The binder covers a patch of ThiS, a thiamine biosynthesis protein from a Thermoproteota archaeon, made up of exposed strands, the side of a helix and the loop that follows it. The binder is a 124-residue nanobody, numbered sequentially along its chain rather than by an antibody scheme. All structures and binding outcomes here are computed, not measured.

Target sequence: MRRQVRVRLEGEEVSVDASMRISELMRELGYHPEAHVPVVNGSPAPERMYLSDGDDVRFVRITVHHPGV

Starting nanobody: QVQLVESGGGSVQAGGSLRLSCAASGSTSSIRAMAWFRQAPGKGREGVAVISSGTYYADAVKGRFTISQDNAKNTLYLQMNSLKPEDTAMYYCAAGTLILLGGGVSNENLFNYWGQGTQVTVSS

Co-folded model of the target and the binder:
């Protein structure tokens, strides 16, 4: 078994490969980075962040009034 | 690339039993969680049972339903005993790639693959 970290993801306790970046987790679960922001422990997180034991992870939808280029 | 095909649904009198099966095929080595969900007409889809790091059940089915799997055959089962009319629903097999550690059976967003469903009808 590869090294695992225990996180709360969308309210559920899950075990995640310690080498997985938050962007990879987003894609695996079908959350698009153009439409969602990862929020870790209540704060927006960079897409390249690795997860740590005890992290609380949510994916929050981005809403824009006038989508620009 | 995982396909899930449910079977074993049907009609039964209240108090009866049914056993559902779900055959998984394709890239099944990536599966870390499997589950049964159900949806009654006009209602939302709800979790029934999950197998991952352990087994977890919705309160409404505890003691009556048993989730199990045969990893050698890539098959998930749901043994349903003491069936009630309120168990009438379309039952869906689901599979996910994350190891689930908690008993939250209702979070369908954690499951990547879904079958087409098998109908269970319990008459009074």
């Amino acid at each position: 078994m590869r090294r695992q970290v225990r996180v709360r993801l969308e309210g559920e306790e899950v075990s995640v490969d310690a080498s997985m970046r938050i962007s990879e987790l987003m894609r695996e679960l079908g959350y698009h980075p153009e439409a969602h922001v990862p929020v870790v422990n209540g704060s927006p997180a960079p897409e390249r962040m690795y997860l740590s034991d005890g992290d609380d992870v949510r994916f929050v939808r981005i809403t824009v009034h006038h989508p620009g280029v | 690339q995982v396909q899930l095909v449910e079977s074993g649904g049907g009609s039964v009198q209240a108090g009866g039993s049914l056993r559902l099966s779900c055959a998984a095929s394709g890239s099944t080595s990536s599966i870390r969680a499997m589950a049964w969900f159900r949806q009654a007409p006009g209602k939302g889809r709800e979790g029934v049972a999950v197998i991952s790091s352990g087994t977890y059940y919705a309160d409404a089915v505890k003691g009556r339903f048993t989730i199990s799997q045969d990893n050698a055959k890539n098959t998930l089962y749901l043994q349903m005993n003491s069936l009630k009319p309120e168990d009438t629903a379309m039952y869906y097999c689901a599979a996910g790639t994350l190891i689930l550690l908690g008993g939250g059976v209702s979070n369908e967003n954690l499951f990547n693959y879904w079958g087409q469903g098998t109908q269970v009808t319990v008459s009074s």

At the start, the binder's CDR3 loop makes the contacts. Its residues 99 to 102 lie along the target's E13 to S15 strand, joined by backbone hydrogen bonds, while its L98 rests on the target's helix residues L25 and L29. Each trial mutates the binder and is compared with the best design so far. Mutations are in CDR3 unless noted.

Q: Does L100->F/L101->G reduce the binder's predicted affinity for the target?

A: Yes, affinity seems to decrease. L100 originally touches the target's V14, and L101 lies across R6, E13, V14 and S15. Glycine removes that broad side chain and phenylalanine adds bulk next door. Either could be responsible, as the variant cannot be placed reliably.

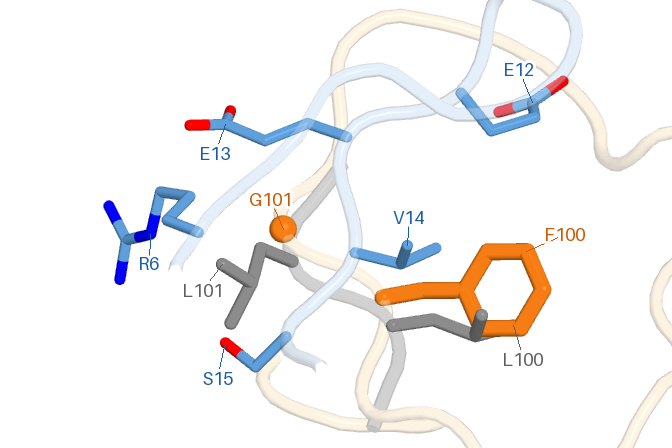
L100->F/L101->G beside the target's R6 and E12 to S15, with old side chains gray, new ones orange and target residues blue. Here and below, any dashes link polar atoms that lie close in one sampled model; a bond that most other predictions lack is treated as absent in the text.

Q: Does I99->T/L101->H confer improved recognition of the target?

A: Yes, predicted recognition improves, and both mutations are kept. Both positions retain their backbone bonds to the strand, though T99 gives up isoleucine's packing on the target's S15. H101 still covers the target's R6, E13 and V14 and adds a hydrogen bond to S15. Polar side chains may suit this polar face of the strand.

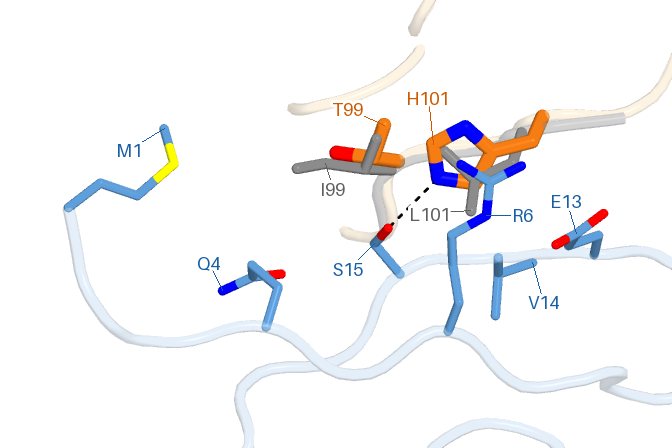
I99->T/L101->H with the target's Q4, R6 and E13 to S15.

Q: Say whether G102->S/N112->Q raises predicted binding.

A: It does, and both are carried forward. G102 only grazes the target, whereas serine hydrogen-bonds to the target's E12 and the backbone of E13, plausibly anchoring the loop. Q112 trades a hydrogen bond to the target's E28 backbone for packing against L29.

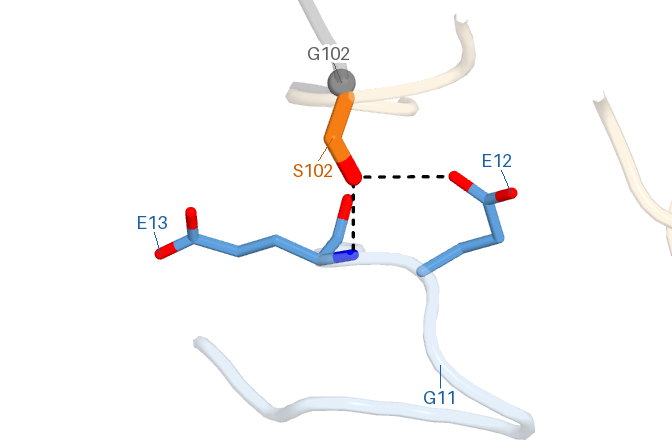
G102->S beside the target's G11, E12 and E13.

Q: Does L100->G/S102->T reduce predicted affinity?

A: Yes, it seems to fall sharply. Glycine removes the side chain resting on the target's V14, and threonine adds a methyl group where serine bonds to E12 and E13. With no dependable model of the complex, the cause stays open.

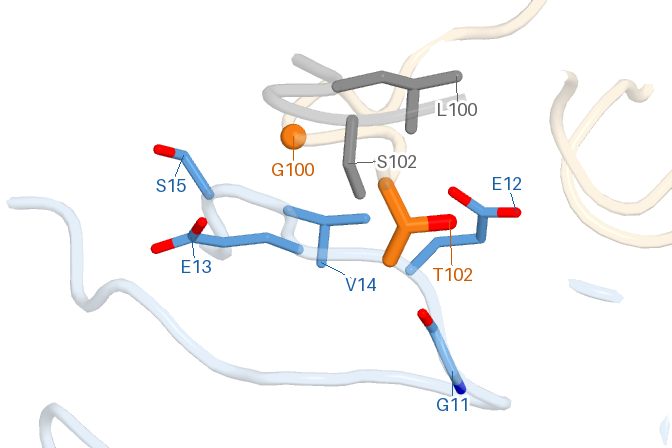
L100->G/S102->T laid onto the earlier design's pose, near the target's G11 to S15.

Q: Does L98->T/T99->S/S102->L/G103->R confer improved recognition?

A: No, predicted recognition worsens greatly, and the variant finds no convincing position. L98 normally touches the target's nonpolar V14, L25 and L29, which threonine probably covers less well. Leucine at 102 also lacks serine's hydroxyl, but four changes together prevent assigning blame.

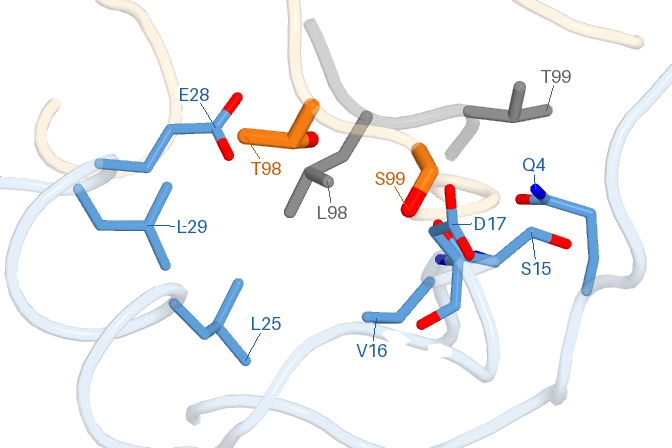
L98->T/T99->S laid onto the earlier design's pose, near the target's S15, V16, L25 and L29.

Q: Say whether T99->L/H101->E raises predicted binding.

A: It doesn't; it lowers it a great deal. L99 adds packing on the target's S15, and E101 keeps histidine's contacts while forming a salt bridge with the target's R6. Elsewhere, the binder's N109 loses its hydrogen bond to the target's Y31. The local contacts do not explain so large a drop, though a new acid beside the target's E13 may be costly.

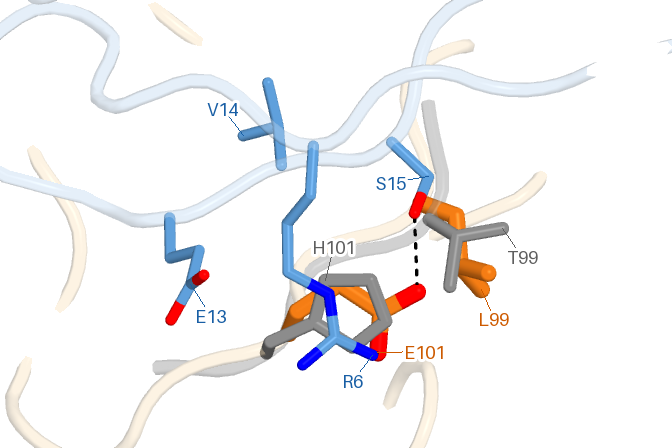
T99->L/H101->E with the target's R6 and E13 to S15.

Q: Does S102->Y/S106->Y reduce predicted affinity?

A: Yes, it seems to decrease steeply. Y102 merely brushes the target's E12 and E13, losing both of serine's hydrogen bonds. Position 106 makes no lasting contact either way, so suspicion falls on 102, where tyrosine's hydroxyl may sit too far out.

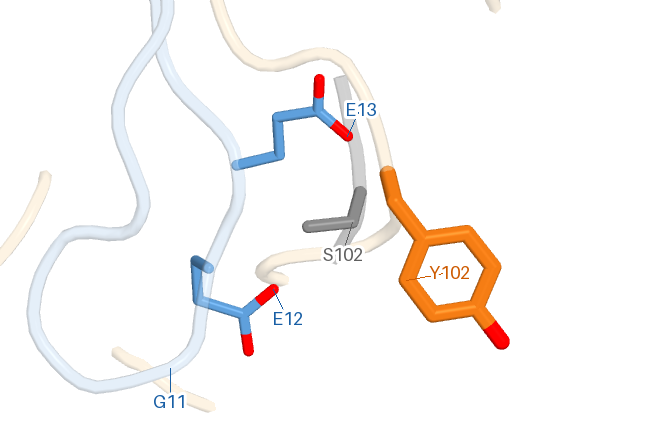
S102->Y near the target's G11, E12 and E13.

Q: Does T99->H/N109->K confer improved recognition?

A: No, predicted recognition worsens. H99 keeps the backbone bond to the target's S15. K109 still lies against the target's Y31 but loses asparagine's hydrogen bond to it. That loss may matter, although the binder's N107 gains a bond to the target's E10 backbone.

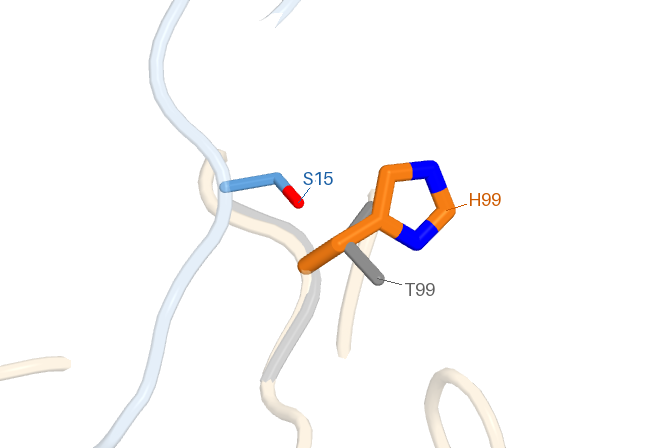
T99->H beside the target's S15.

Q: Say whether L98->E/G103->T raises predicted binding.

A: It doesn't; it lowers it sharply, leaving no trustworthy placement. G103 only skims the target's E12, while L98 sits against V14, L25 and L29. Putting a charge on that nonpolar patch is the likelier problem.

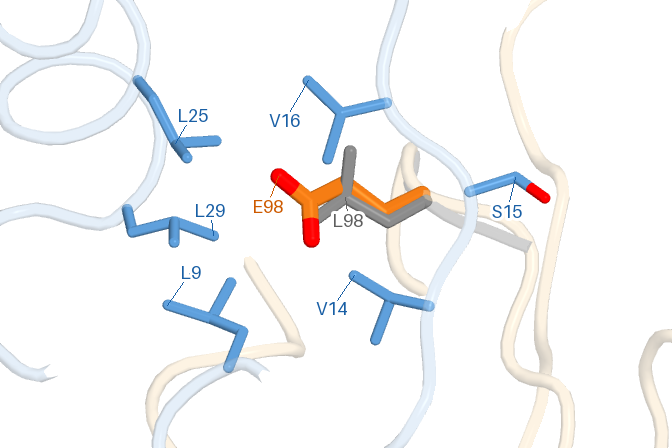
L98->E laid onto the earlier design's pose, near the target's V14, L25 and L29.

Q: Does L98->R/L100->M/V105->L/N107->T reduce predicted affinity?

A: Yes, it seems to drop a long way. R98 touches the target's M20 and L25 and forms a salt bridge with E28, but leaves V14 and L29. M100 also largely lets go of V14. Contacts from L105 and T107 to the target's E12, and new ones from the binder's N109 and L110, apparently fail to compensate.

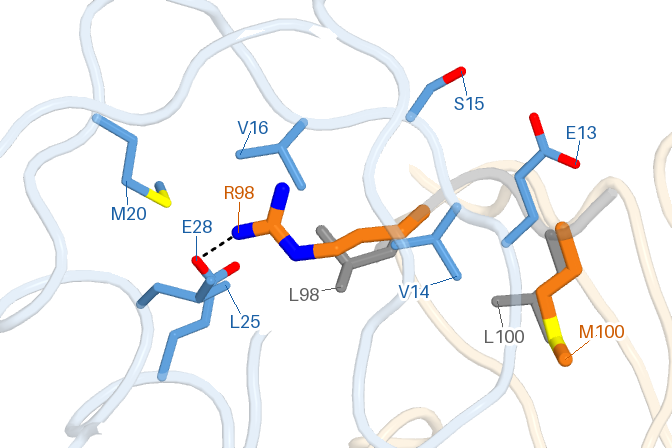
L98->R/L100->M with the target's V14, M20, L25 and E28.

Q: Does S102->Y/G103->R confer improved recognition?

A: No, predicted recognition is much worse. Tyrosine again forfeits serine's hydrogen bonds, and R103 only grazes the target's G11 and E12, forming no salt bridge. The binder's N109 also loses contact with the target's Y31. Two large losses sharing Y102 suggest that it fits poorly.

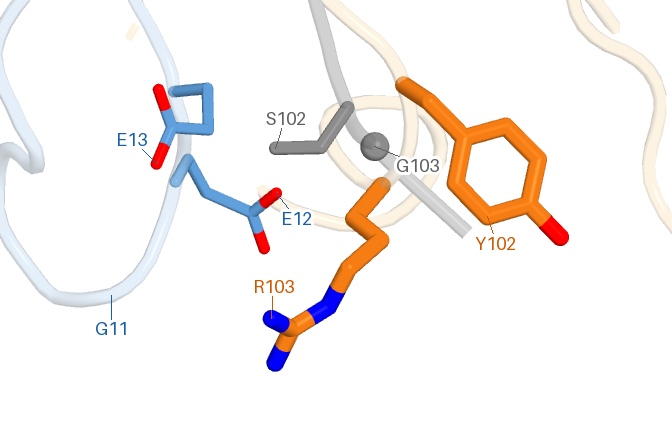
S102->Y/G103->R near the target's G11, E12 and E13.

Q: Say whether R32->F/N109->R/L110->Y/F111->Y raises predicted binding.

A: It does, and all four join the best design so far. R109 stays against the target's Y31 but now hydrogen-bonds to the backbone of L29 and G30, just where the helix ends. Y110 gives up leucine's contact with the target's L9 and adds a hydrogen bond to E12. F32, in CDR1, only brushes the target's Q4, and Y111 makes no steady contact.

The rest shifts too. The binder's T99 gains a hydrogen bond to the target's Q4, and T99 and H101 both settle against S15. Meanwhile, L98 leaves the target's L25 and L29, and S102 loses its bond to E12. The new polar contacts may outweigh these losses, but no single mutation can be credited.

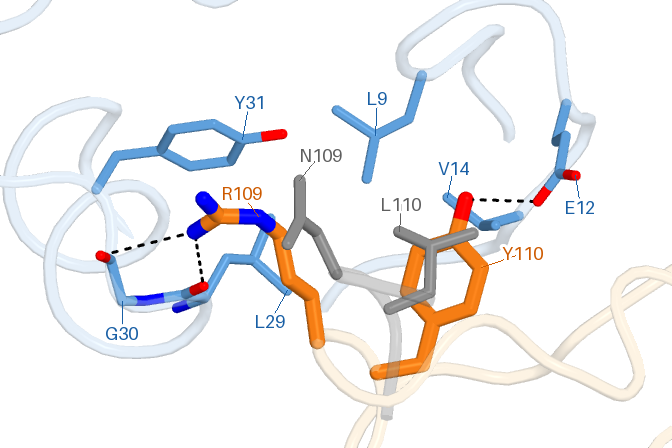
N109->R/L110->Y with the target's L9, E12, L29, G30 and Y31.

Q: Does T99->G/Y110->R reduce predicted affinity?

A: Yes, it seems to decrease greatly. G99 keeps the backbone bond to the target's S15 but loses the packing there and the bond to Q4. R110 replaces tyrosine's hydrogen bond to the target's E12 with a salt bridge and also engages L9. Glycine may loosen the strand pairing more than these contacts can repay.

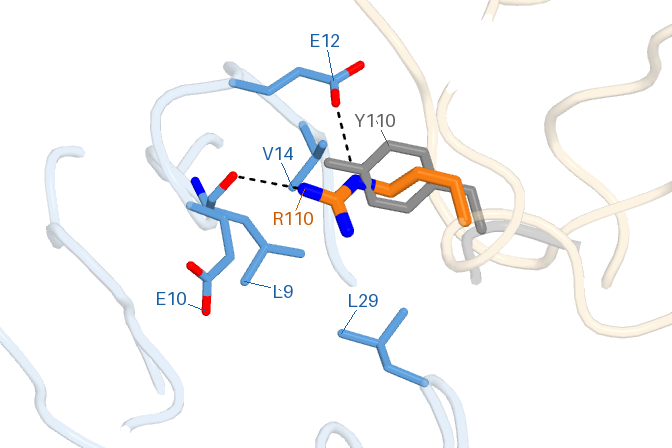
Y110->R with the target's L9, E10 and E12.

Q: Does S30->N/L98->I confer improved recognition?

A: No; predicted recognition is essentially unaffected, and neither mutation is kept. In CDR1, N30 loses serine's faint contact with the target's R2. I98 keeps the target's V14 and adds V16, consistent with this spot accepting a similar nonpolar side chain.

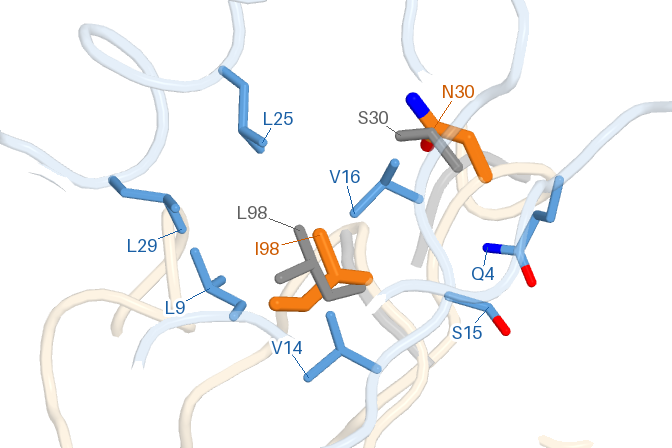
S30->N/L98->I with the target's Q4, V14 and V16.

Q: Say whether S30->P/T99->R/G104->D/Q112->R raises predicted binding.

A: It doesn't; it lowers it. P30, in CDR1, rests on the target's R2, and R99 preserves threonine's contacts. R112 swaps a hydrogen bond to the target's E28 backbone for a salt bridge with E28. However, D104 puts a negative charge close to the target's E12, and repulsion is a plausible cause.

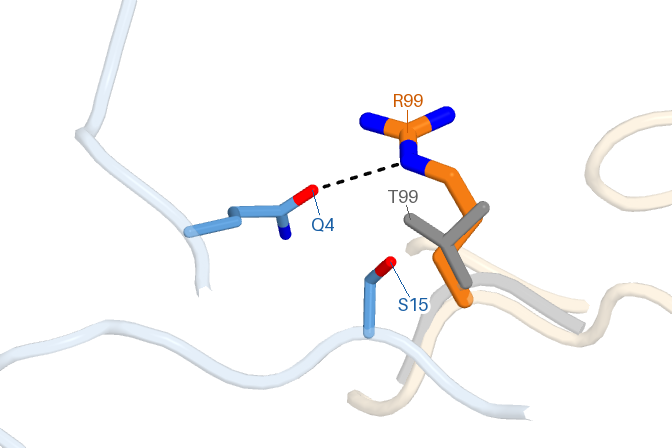
T99->R beside the target's Q4 and S15.

Q: Does L100->V/G104->K reduce predicted affinity?

A: No, affinity seems steady, and neither mutation is kept. The shorter V100 loses contact with the target's V14, while K104 packs on E12, which glycine only skims. A loss and a gain may cancel, or both may matter little.

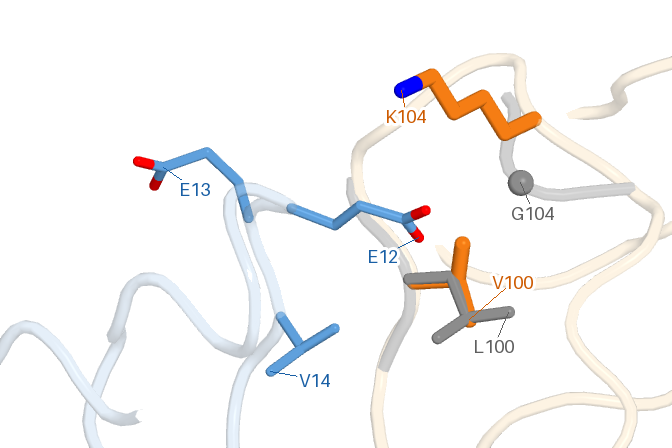
L100->V/G104->K with the target's E12, E13 and V14.

The best design overall carries R32->F/I99->T/L101->H/G102->S/N109->R/L110->Y/F111->Y/N112->Q. It is predicted to bind far better than the starting nanobody, with a confidently modelled interface.

Final sequence: QVQLVESGGGSVQAGGSLRLSCAASGSTSSIFAMAWFRQAPGKGREGVAVISSGTYYADAVKGRFTISQDNAKNTLYLQMNSLKPEDTAMYYCAAGTLTLHSGGVSNERYYQYWGQGTQVTVSS

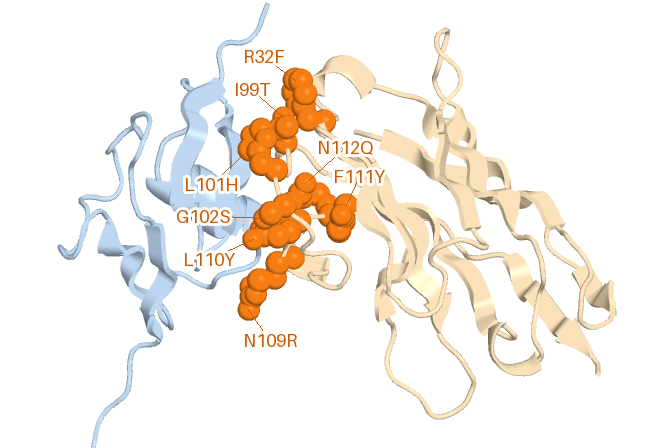
The final complex, with the target pale blue, the binder pale orange and side chains that differ from the start as orange spheres.

Against this target, the predictions favor a CDR3 that pairs with the exposed strand through the backbones of binder positions 99 and 101. Threonine at 99 and histidine at 101 add hydrogen bonds to the target's Q4 and S15. Positions 98 and 100 suit medium-sized nonpolar side chains near the target's V14, and 102 suits a small serine. Around this core, the binder's Y110 bonds to the target's E12, R109 to the backbone of L29 and G30, and T97 and Q112 to E28.

Because mutations always come in groups, the cautions are inferences. The predictions disfavor glycine at 99 to 101, polar or charged residues at 98, bulk at 102, and acids near the target's E12 and E13. They also warn against relying on salt bridges, since every variant that gains one is predicted to bind worse.